Interviewer: The binder covers a surface of loops, strands and a short stretch of helix on a bacterial AMP-binding enzyme C-terminal domain-containing protein.

The target sequence is: MDRSKDMINSGGFNVFPADLEAVLTSHPQVSEAAVVAIPDPEWGETPLAIVVAEGIEAEALRSWANARLGKTQRIARLEIRAELPRSEIGKVLKRELRAPYWEEAT

The starting minibinder, 76 residues long, is: SPPSRAEVRRVLREYLPLYREVYRRARAAGRSPDQAHEAAIANVFMDAFEAIKDALGGYLTAREVNQQLREFIAEQ

Predicted structure:
């Protein structure tokens, strides 16, 4: 799903990826973070975090971040990757990150 | 069968004191009425949602419980 605003509607709560990304990038082992909406049967949308990080397990980072977020901002899923996809001008291509999850939901 | 509106509100009423306390603290910290309302809703929601699932079954989505919580609070 593409949105003109970068916002996740999770259970009727507006969750802003920038807030979650700021928490994630405050971790000393995280170099990049992108948060996108993915479908969920119970919540409608939930946050997926895709993170460039070293020396930490995905579940440990997810728990660490969630302890620093509101309960309705909770990261549902976190993946660690070597890099984020970017345009030629360096913008993270969030549509590419979320697309497989929306196609699988159909 | 899905729980009635009255059954859901009976559970939600247990959370009214927590809503009011969070709202009061947010207002005391200088937040607007709308900001205080949203903070209090978000604070109460997860516990209320789990309580509804525990007492009444998992018939309602998070969005449906959120809507009923907001309607309940607006009536108080």
């Amino acid at each position: 799903m593409d949105r003109s605003k970068d916002m996740i509607n999770s259970g009727g709560f507006n969750v802003f990826p920038a807030d979650l990304e700021a928490v994630l990038t405050s971790h000393p082992q995280v170099s990049e973070a992108a948060v996108v909406a993915i479908p969920d049967p119970e919540w409608g949308e939930t946050p997926l975090a895709i993170v460039v990080a070293e020396g930490i397990e995905a579940e440990a980072l997810r728990s660490w971040a969630n302890a620093r977020l509101g309960k309705t901002q909770r990261i549902a899923r976190l993946e660690i990757r070597a890099e984020l996809p970017r345009s030629e001008i360096g913008k993270v291509l969030k549509r590419e990150l979320r697309a497989p999850y929306w196609e699988e939901a159909t | 069968s899905p729980p009635s509106r009255a059954e859901v509100r009976r559970v939600l009423r247990e959370y009214l004191p927590l809503y009011r306390e969070v709202y009061r603290r947010a207002r005391a910290a200088g937040r607007s009425p709308d900001q205080a309302h949203e903070a209090a809703i978000a604070n109460v929601f997860m516990d209320a949602f789990e309580a509804i699932k525990d007492a009444l079954g998992g018939y309602l989505t998070a969005r449906e419980v959120n809507q009923q919580l907001r309607e309940f609070i607006a009536e108080q």

How should we read its variants?

Designer: Each is compared with the parent sequence, the best design so far. All structures and binding effects are computed rather than measured, so they may be mistaken.

Interviewer: Take N43D with F45I, in the binder's second helix. Asn43 has no steady contact, while Phe45 rests against target Phe13, Trp43 and Thr72. Does this variant improve binding?

Designer: Yes, a predicted improvement, and both swaps enter the parent sequence. Asp43 makes a salt bridge and a backbone hydrogen bond with target Lys71, while Ile45 keeps only Phe13. The new charge pair plausibly helps, but neither swap is tested alone.

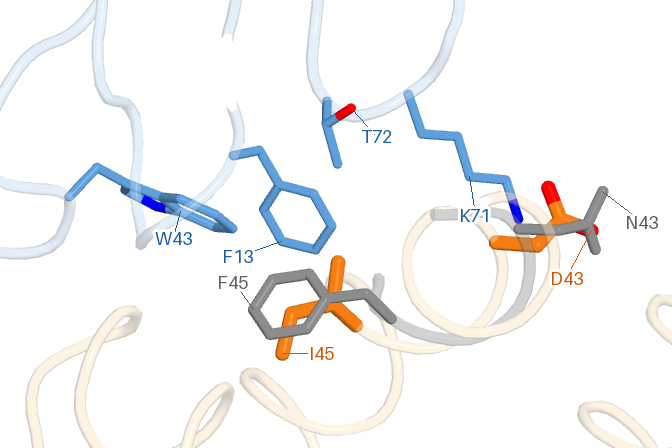
F45I and N43D beside target Phe13, Trp43, Lys71 and Thr72, with old side chains gray, new ones orange and target residues blue. The close-ups each come from a single predicted structure, whose polar contacts are dashed; the text counts only contacts that most of the models share.

Interviewer: Binder Thr61, in a loop, only grazes target Pro41 and Glu42. How does T61Y alter the interaction?

Designer: It is predicted to be enhanced, so Tyr61 is carried forward. The ring lies against target Glu42, probably covering surface that threonine hardly reaches. Elsewhere the binder gains packing on target Trp43 and Lys71, though hydrogen bonds to Lys71 and Asn9 disappear.

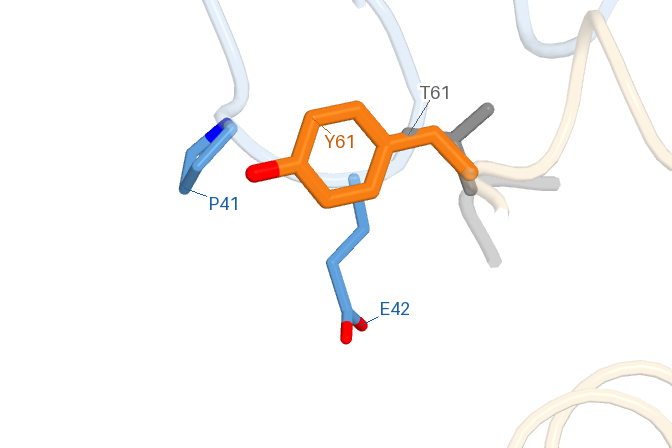
T61Y beside target Pro41 and Glu42.

Interviewer: In the second helix, binder Met46 touches target Trp43, Lys71 and Thr72, and binder Glu50 sits near the like charge of target Glu42. Gain, loss or no change from M46Q with E50F?

Designer: A predicted loss. Gln46 keeps those neighbours and Phe50 leans on Glu42, so the contacts don't explain it. Polar glutamine may suit that nonpolar packing less well than methionine.

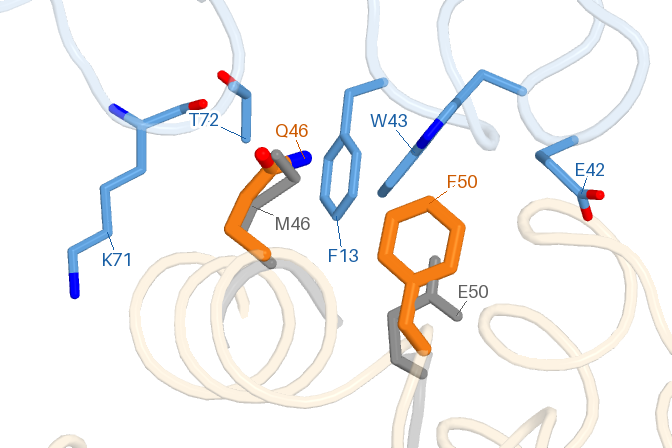
M46Q and E50F with target Glu42, Trp43, Lys71 and Thr72.

Interviewer: Binder Ile45 now meets target Phe13 and Trp43, and binder Asp47 forms a salt bridge with target Lys71. Characterise the outcome of I45V with D47I.

Designer: Impaired binding, as modelled. Val45 still reaches both rings, but Ile47 scarcely meets Lys71. Losing the salt bridge is a likely cost, though the smaller valine may contribute.

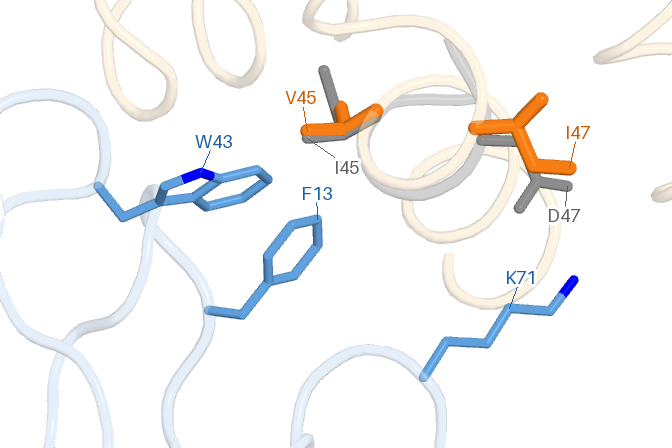
I45V and D47I with target Phe13, Trp43 and Lys71.

Interviewer: At the start of the binder's third helix, Ala62 touches target Trp43 and shares a backbone-to-backbone hydrogen bond with target Glu42. Its neighbour Arg63 touches target Gly11. Is A62L with R63K an improvement?

Designer: No, a large predicted regression, with no reliable placement of the binder. Leucine might disturb the close approach of the two backbones, but I can't separate its effect from lysine's.

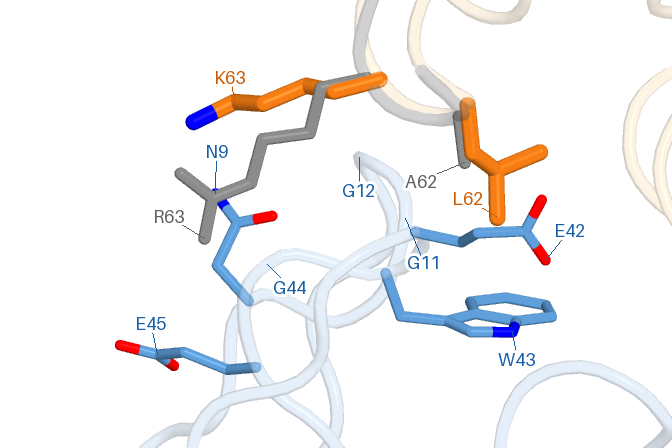
A62L and R63K near target Gly11, Glu42 and Trp43.

Interviewer: Binder Ile41 lies against target Phe13, and binder Asp43 both touches and pairs with target Lys71. What do I41P and D43Q do to the interaction?

Designer: It is greatly diminished in the prediction, and the binding geometry is uncertain. Proline within the second helix may distort it, and neutral glutamine cannot keep a salt bridge.

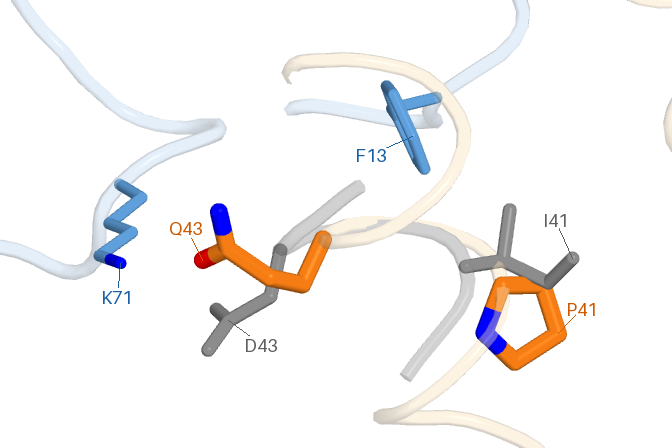
D43Q and I41P with target Phe13 and Lys71.

Interviewer: Between those positions, binder Ala42 also touches target Phe13. Gain, loss or no change from A42E?

Designer: A computed loss. The glutamate reaches target Phe13 and Thr72, but other binder residues give up packing on target Trp43 and Lys71. Despite some new contacts elsewhere, a charge beside the Phe13 ring is probably unwelcome.

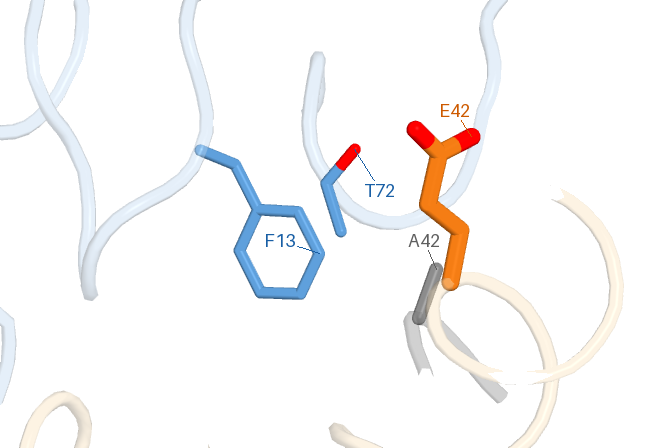
A42E beside target Phe13 and Thr72.

Interviewer: Binder Ala62 meets target Glu42 and Trp43, while Arg70, further along the same helix, just brushes target Phe13. How would you characterise A62V with R70Y?

Designer: Severely impaired binding is predicted, with no trustworthy arrangement of the complex. Branched valine may fit poorly where the backbones meet, although Tyr70 could share the blame.

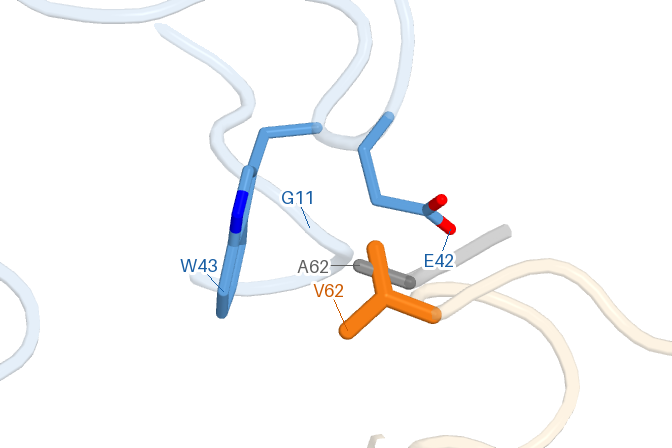
A62V with target Gly11, Glu42 and Trp43.

Interviewer: Consider A62L, at that same backbone contact, with N66Y. Binder Asn66 hydrogen-bonds to the backbone of target Gly11 and touches Phe13. Does the pair improve binding?

Designer: No, the prediction is much worse and leaves the contacts unresolved. Tyrosine probably cannot reproduce asparagine's short hydrogen-bonding reach, and both swaps add bulk close to the target's backbone.

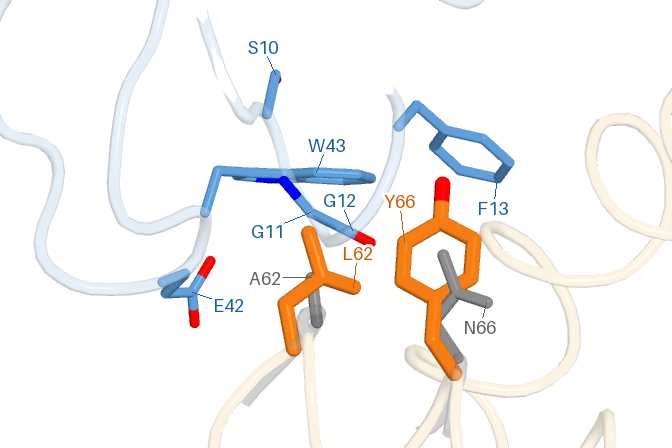
A62L and N66Y near target Gly11, Phe13, Glu42 and Trp43.

Interviewer: Return to binder Ala42, against target Phe13. How does A42I alter the interaction?

Designer: It leaves the modelled interaction about the same, so the parent sequence keeps alanine. Ile42 touches target Phe13, Lys71 and Thr72, while binder Asp43 loses its packing against Lys71. The site seems to accept nonpolar bulk better than negative charge, without rewarding it.

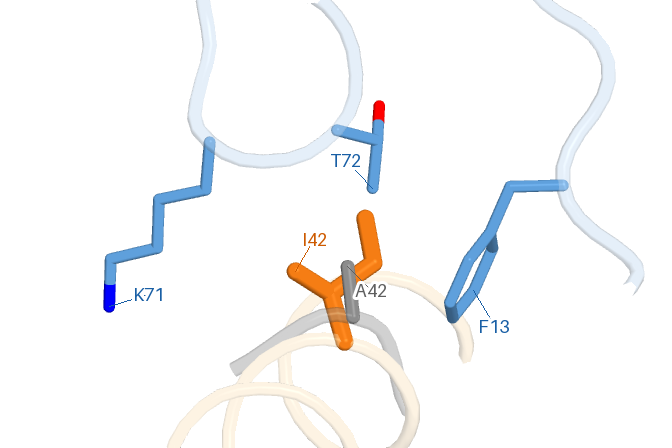
A42I with target Phe13, Lys71 and Thr72.

Interviewer: Binder Asp43 pairs with target Lys71, and Phe49, in the same binder helix, covers target Glu42 and Trp43. Gain, loss or no change from D43A with F49E?

Designer: A large predicted loss, without a dependable bound structure. Alanine removes a salt bridge, and glutamate replaces an aromatic ring with negative charge beside target Glu42. Either could be damaging.

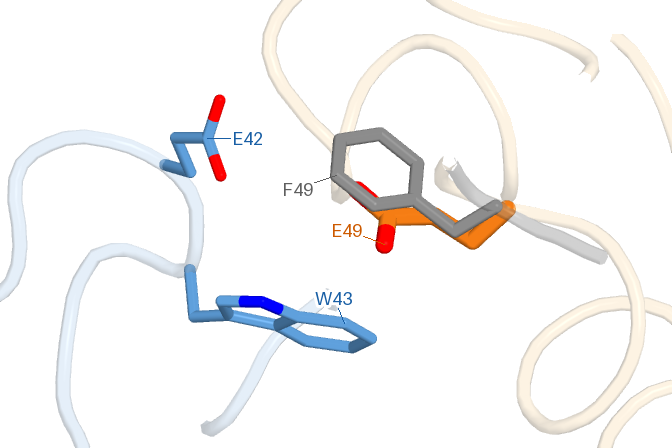
F49E beside target Glu42 and Trp43.

Interviewer: Binder Ala48, in the second helix, has no lasting target contact, and binder Arg63 touches target Gly11. Characterise the outcome of A48H with R63P.

Designer: Improved binding is predicted, and both join the parent sequence. Pro63 nestles against target Gly11 and Trp43, and binder Tyr61 now reaches target Gly44. Proline often suits a helix's first turn and may steady this one. His48 makes no steady contact, but its contribution can't be excluded.

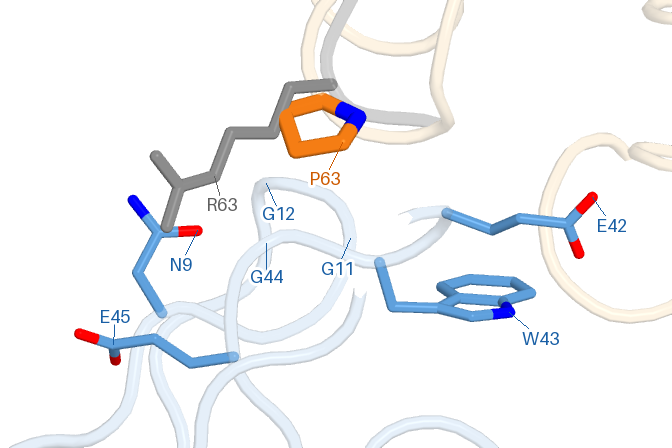
R63P near target Gly11, Trp43 and Gly44.

Interviewer: Binder Ile45 sits against target Phe13 and Trp43. Does I45L represent an improvement?

Designer: No, a predicted regression. Leu45 keeps Phe13 but loses Trp43, and binder Tyr61 loses target Gly44. Leucine and isoleucine are the same size, so shape seems to matter here.

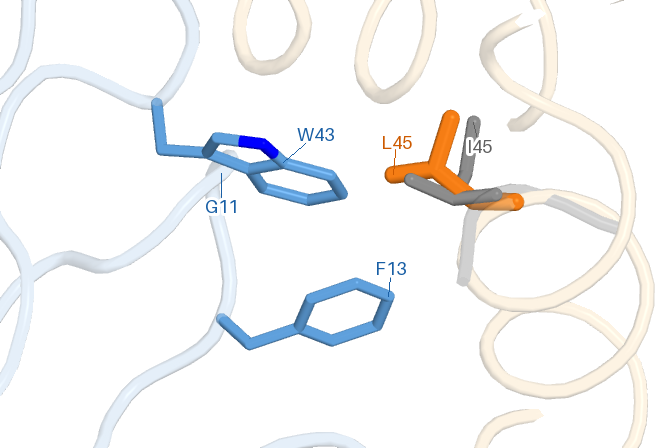
I45L with target Gly11, Phe13 and Trp43.

Interviewer: Binder Arg70 only skims target Gly12 and Phe13. How does R70Y alone alter the interaction?

Designer: The computed interaction is diminished. Tyr70 finds no steady partner, and the contacts offer little explanation. A flexible, charged side chain may simply suit this rim better.

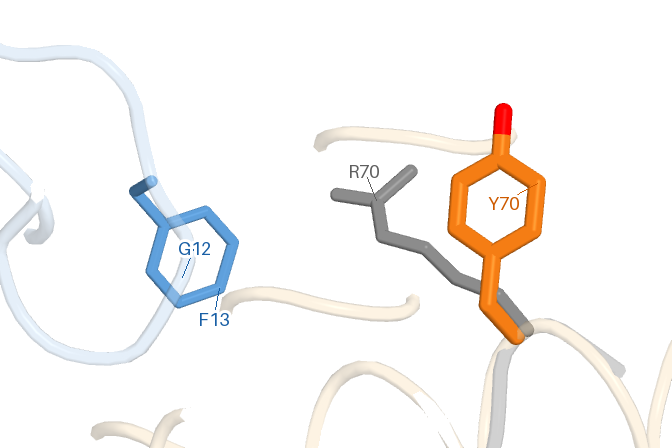
R70Y near target Gly12 and Phe13.

Interviewer: Lys53, in the binder's second helix, lies along target Glu42 and forms a salt bridge with it. Gain, loss or no change from K53Q?

Designer: A large loss is predicted, and the binder can no longer be placed with confidence. Glutamine is polar but uncharged, so this lone swap suggests that the charge pair is an important anchor.

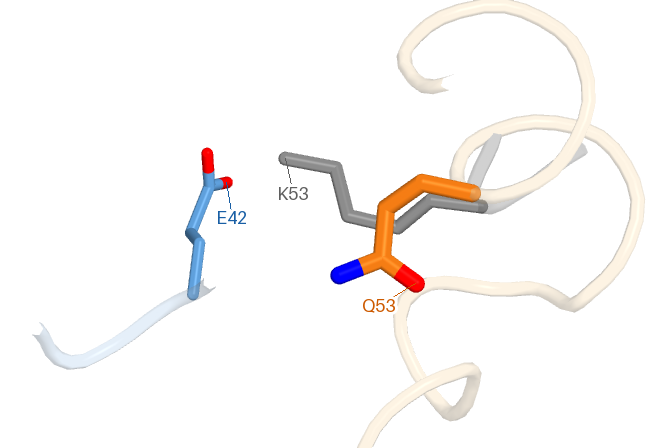
K53Q beside target Glu42.

Interviewer: In that helix, binder Glu38 is just within reach of target Phe13, and binder Glu50 remains near target Glu42. What is the outcome of E38I with E50F?

Designer: Strongly impaired binding in the prediction, with no settled complex to explain it. Both variants containing Phe50 fare badly despite removing an apparent repulsion, but each carries another swap.

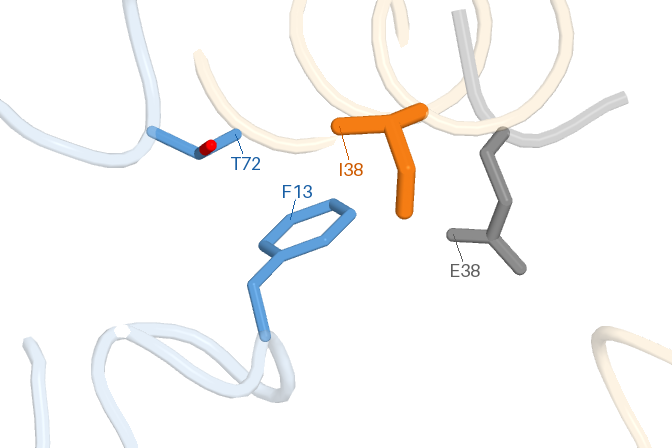
E38I near target Phe13 and Thr72.

Interviewer: Binder Tyr61 covers target Glu42 and Gly44, and binder Ala62 meets target Glu42 and Trp43. Is Y61N with A62S an improvement?

Designer: No, a steep predicted regression, and the docking is unreliable. Losing the ring and putting a hydroxyl beside Trp43 could both weaken the packing around the backbone hydrogen bond.

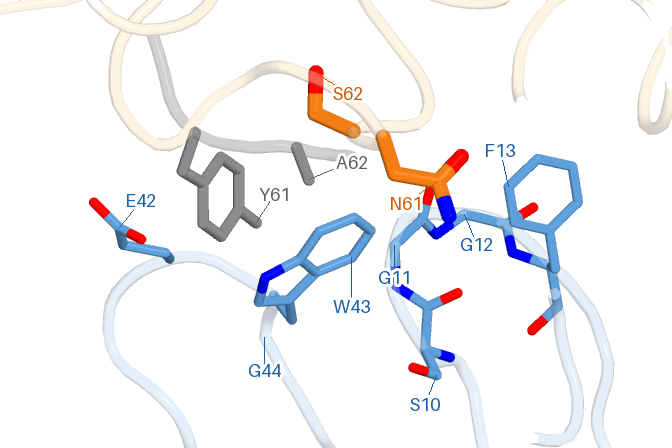
Y61N and A62S with target Glu42, Trp43 and Gly44.

Interviewer: How do I45Y and Y61R alter the interaction? They replace the isoleucine on target Phe13 and Trp43 and the tyrosine on target Glu42 and Gly44.

Designer: It is predicted to be greatly diminished. Tyr45 still touches both rings, while Arg61 trades tyrosine's packing for a hydrogen bond to the backbone of target Pro41. Other hydrogen bonds appear too, but apparently cannot offset lost packing or a poorer fit at binder position 45.

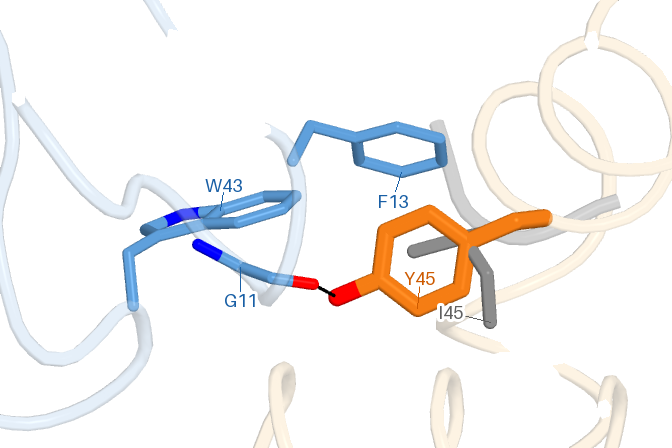
I45Y with target Gly11, Phe13 and Trp43.

Interviewer: Binder Ala62 and Pro63 both touch target Trp43, with the alanine bonded to target Glu42 and the proline against target Gly11. Gain, loss or no change from A62R with P63H?

Designer: A modelled loss. Arg62 keeps the backbone bond, and His63 adds hydrogen bonds to the backbone of target Pro41 and Glu42. However, binder Ile45 and Phe49 both lose target Trp43. Larger residues can apparently fit here, perhaps at the expense of the second helix's packing.

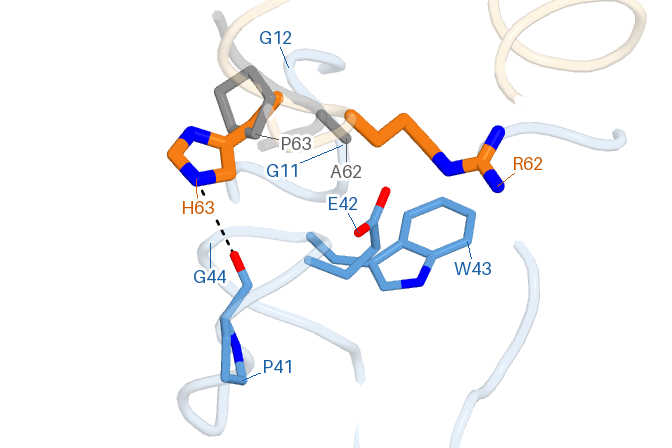
P63H and A62R near target Gly11, Pro41, Glu42 and Trp43.

Interviewer: Which design comes out best overall?

Designer: The one carrying N43D, F45I, A48H, T61Y and R63P. It is predicted to bind far better than the start, with a confidently modelled interface.

Its sequence is: SPPSRAEVRRVLREYLPLYREVYRRARAAGRSPDQAHEAAIADVIMDHFEAIKDALGGYLYAPEVNQQLREFIAEQ

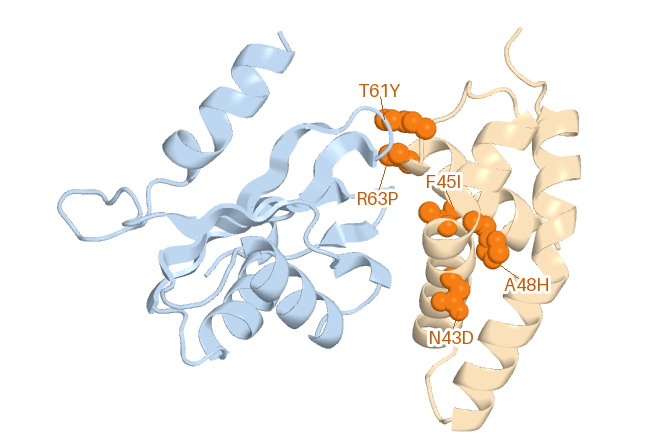
The whole final complex, with the target pale blue, the binder pale orange and side chains that differ from the start as orange spheres.

Interviewer: So what does this target want from a binder?

Designer: The predictions favor a nonpolar helix face over target Phe13 and Trp43, built from binder Ile41, Ala42, Ile45, Met46 and Phe49, with isoleucine preferred to leucine at 45. Complementary charges flank it: binder Asp43 and Asp47 for target Lys71, and binder Lys53 for target Glu42.

Around the start of the binder's third helix, they favor aromatic Tyr61, compact Ala62 and Pro63, and hydrogen bonds from Ala62 and Asn66 to the target's backbone.

They disfavor neutralising binder Lys53, or putting glutamate at binder position 42 or tyrosine at 70. Paired swaps, which are weaker evidence, also warn against replacing Ala62, placing proline within the second helix or making its nonpolar face polar. Extra hydrogen bonds seem a poor trade when they cost packing against target Trp43.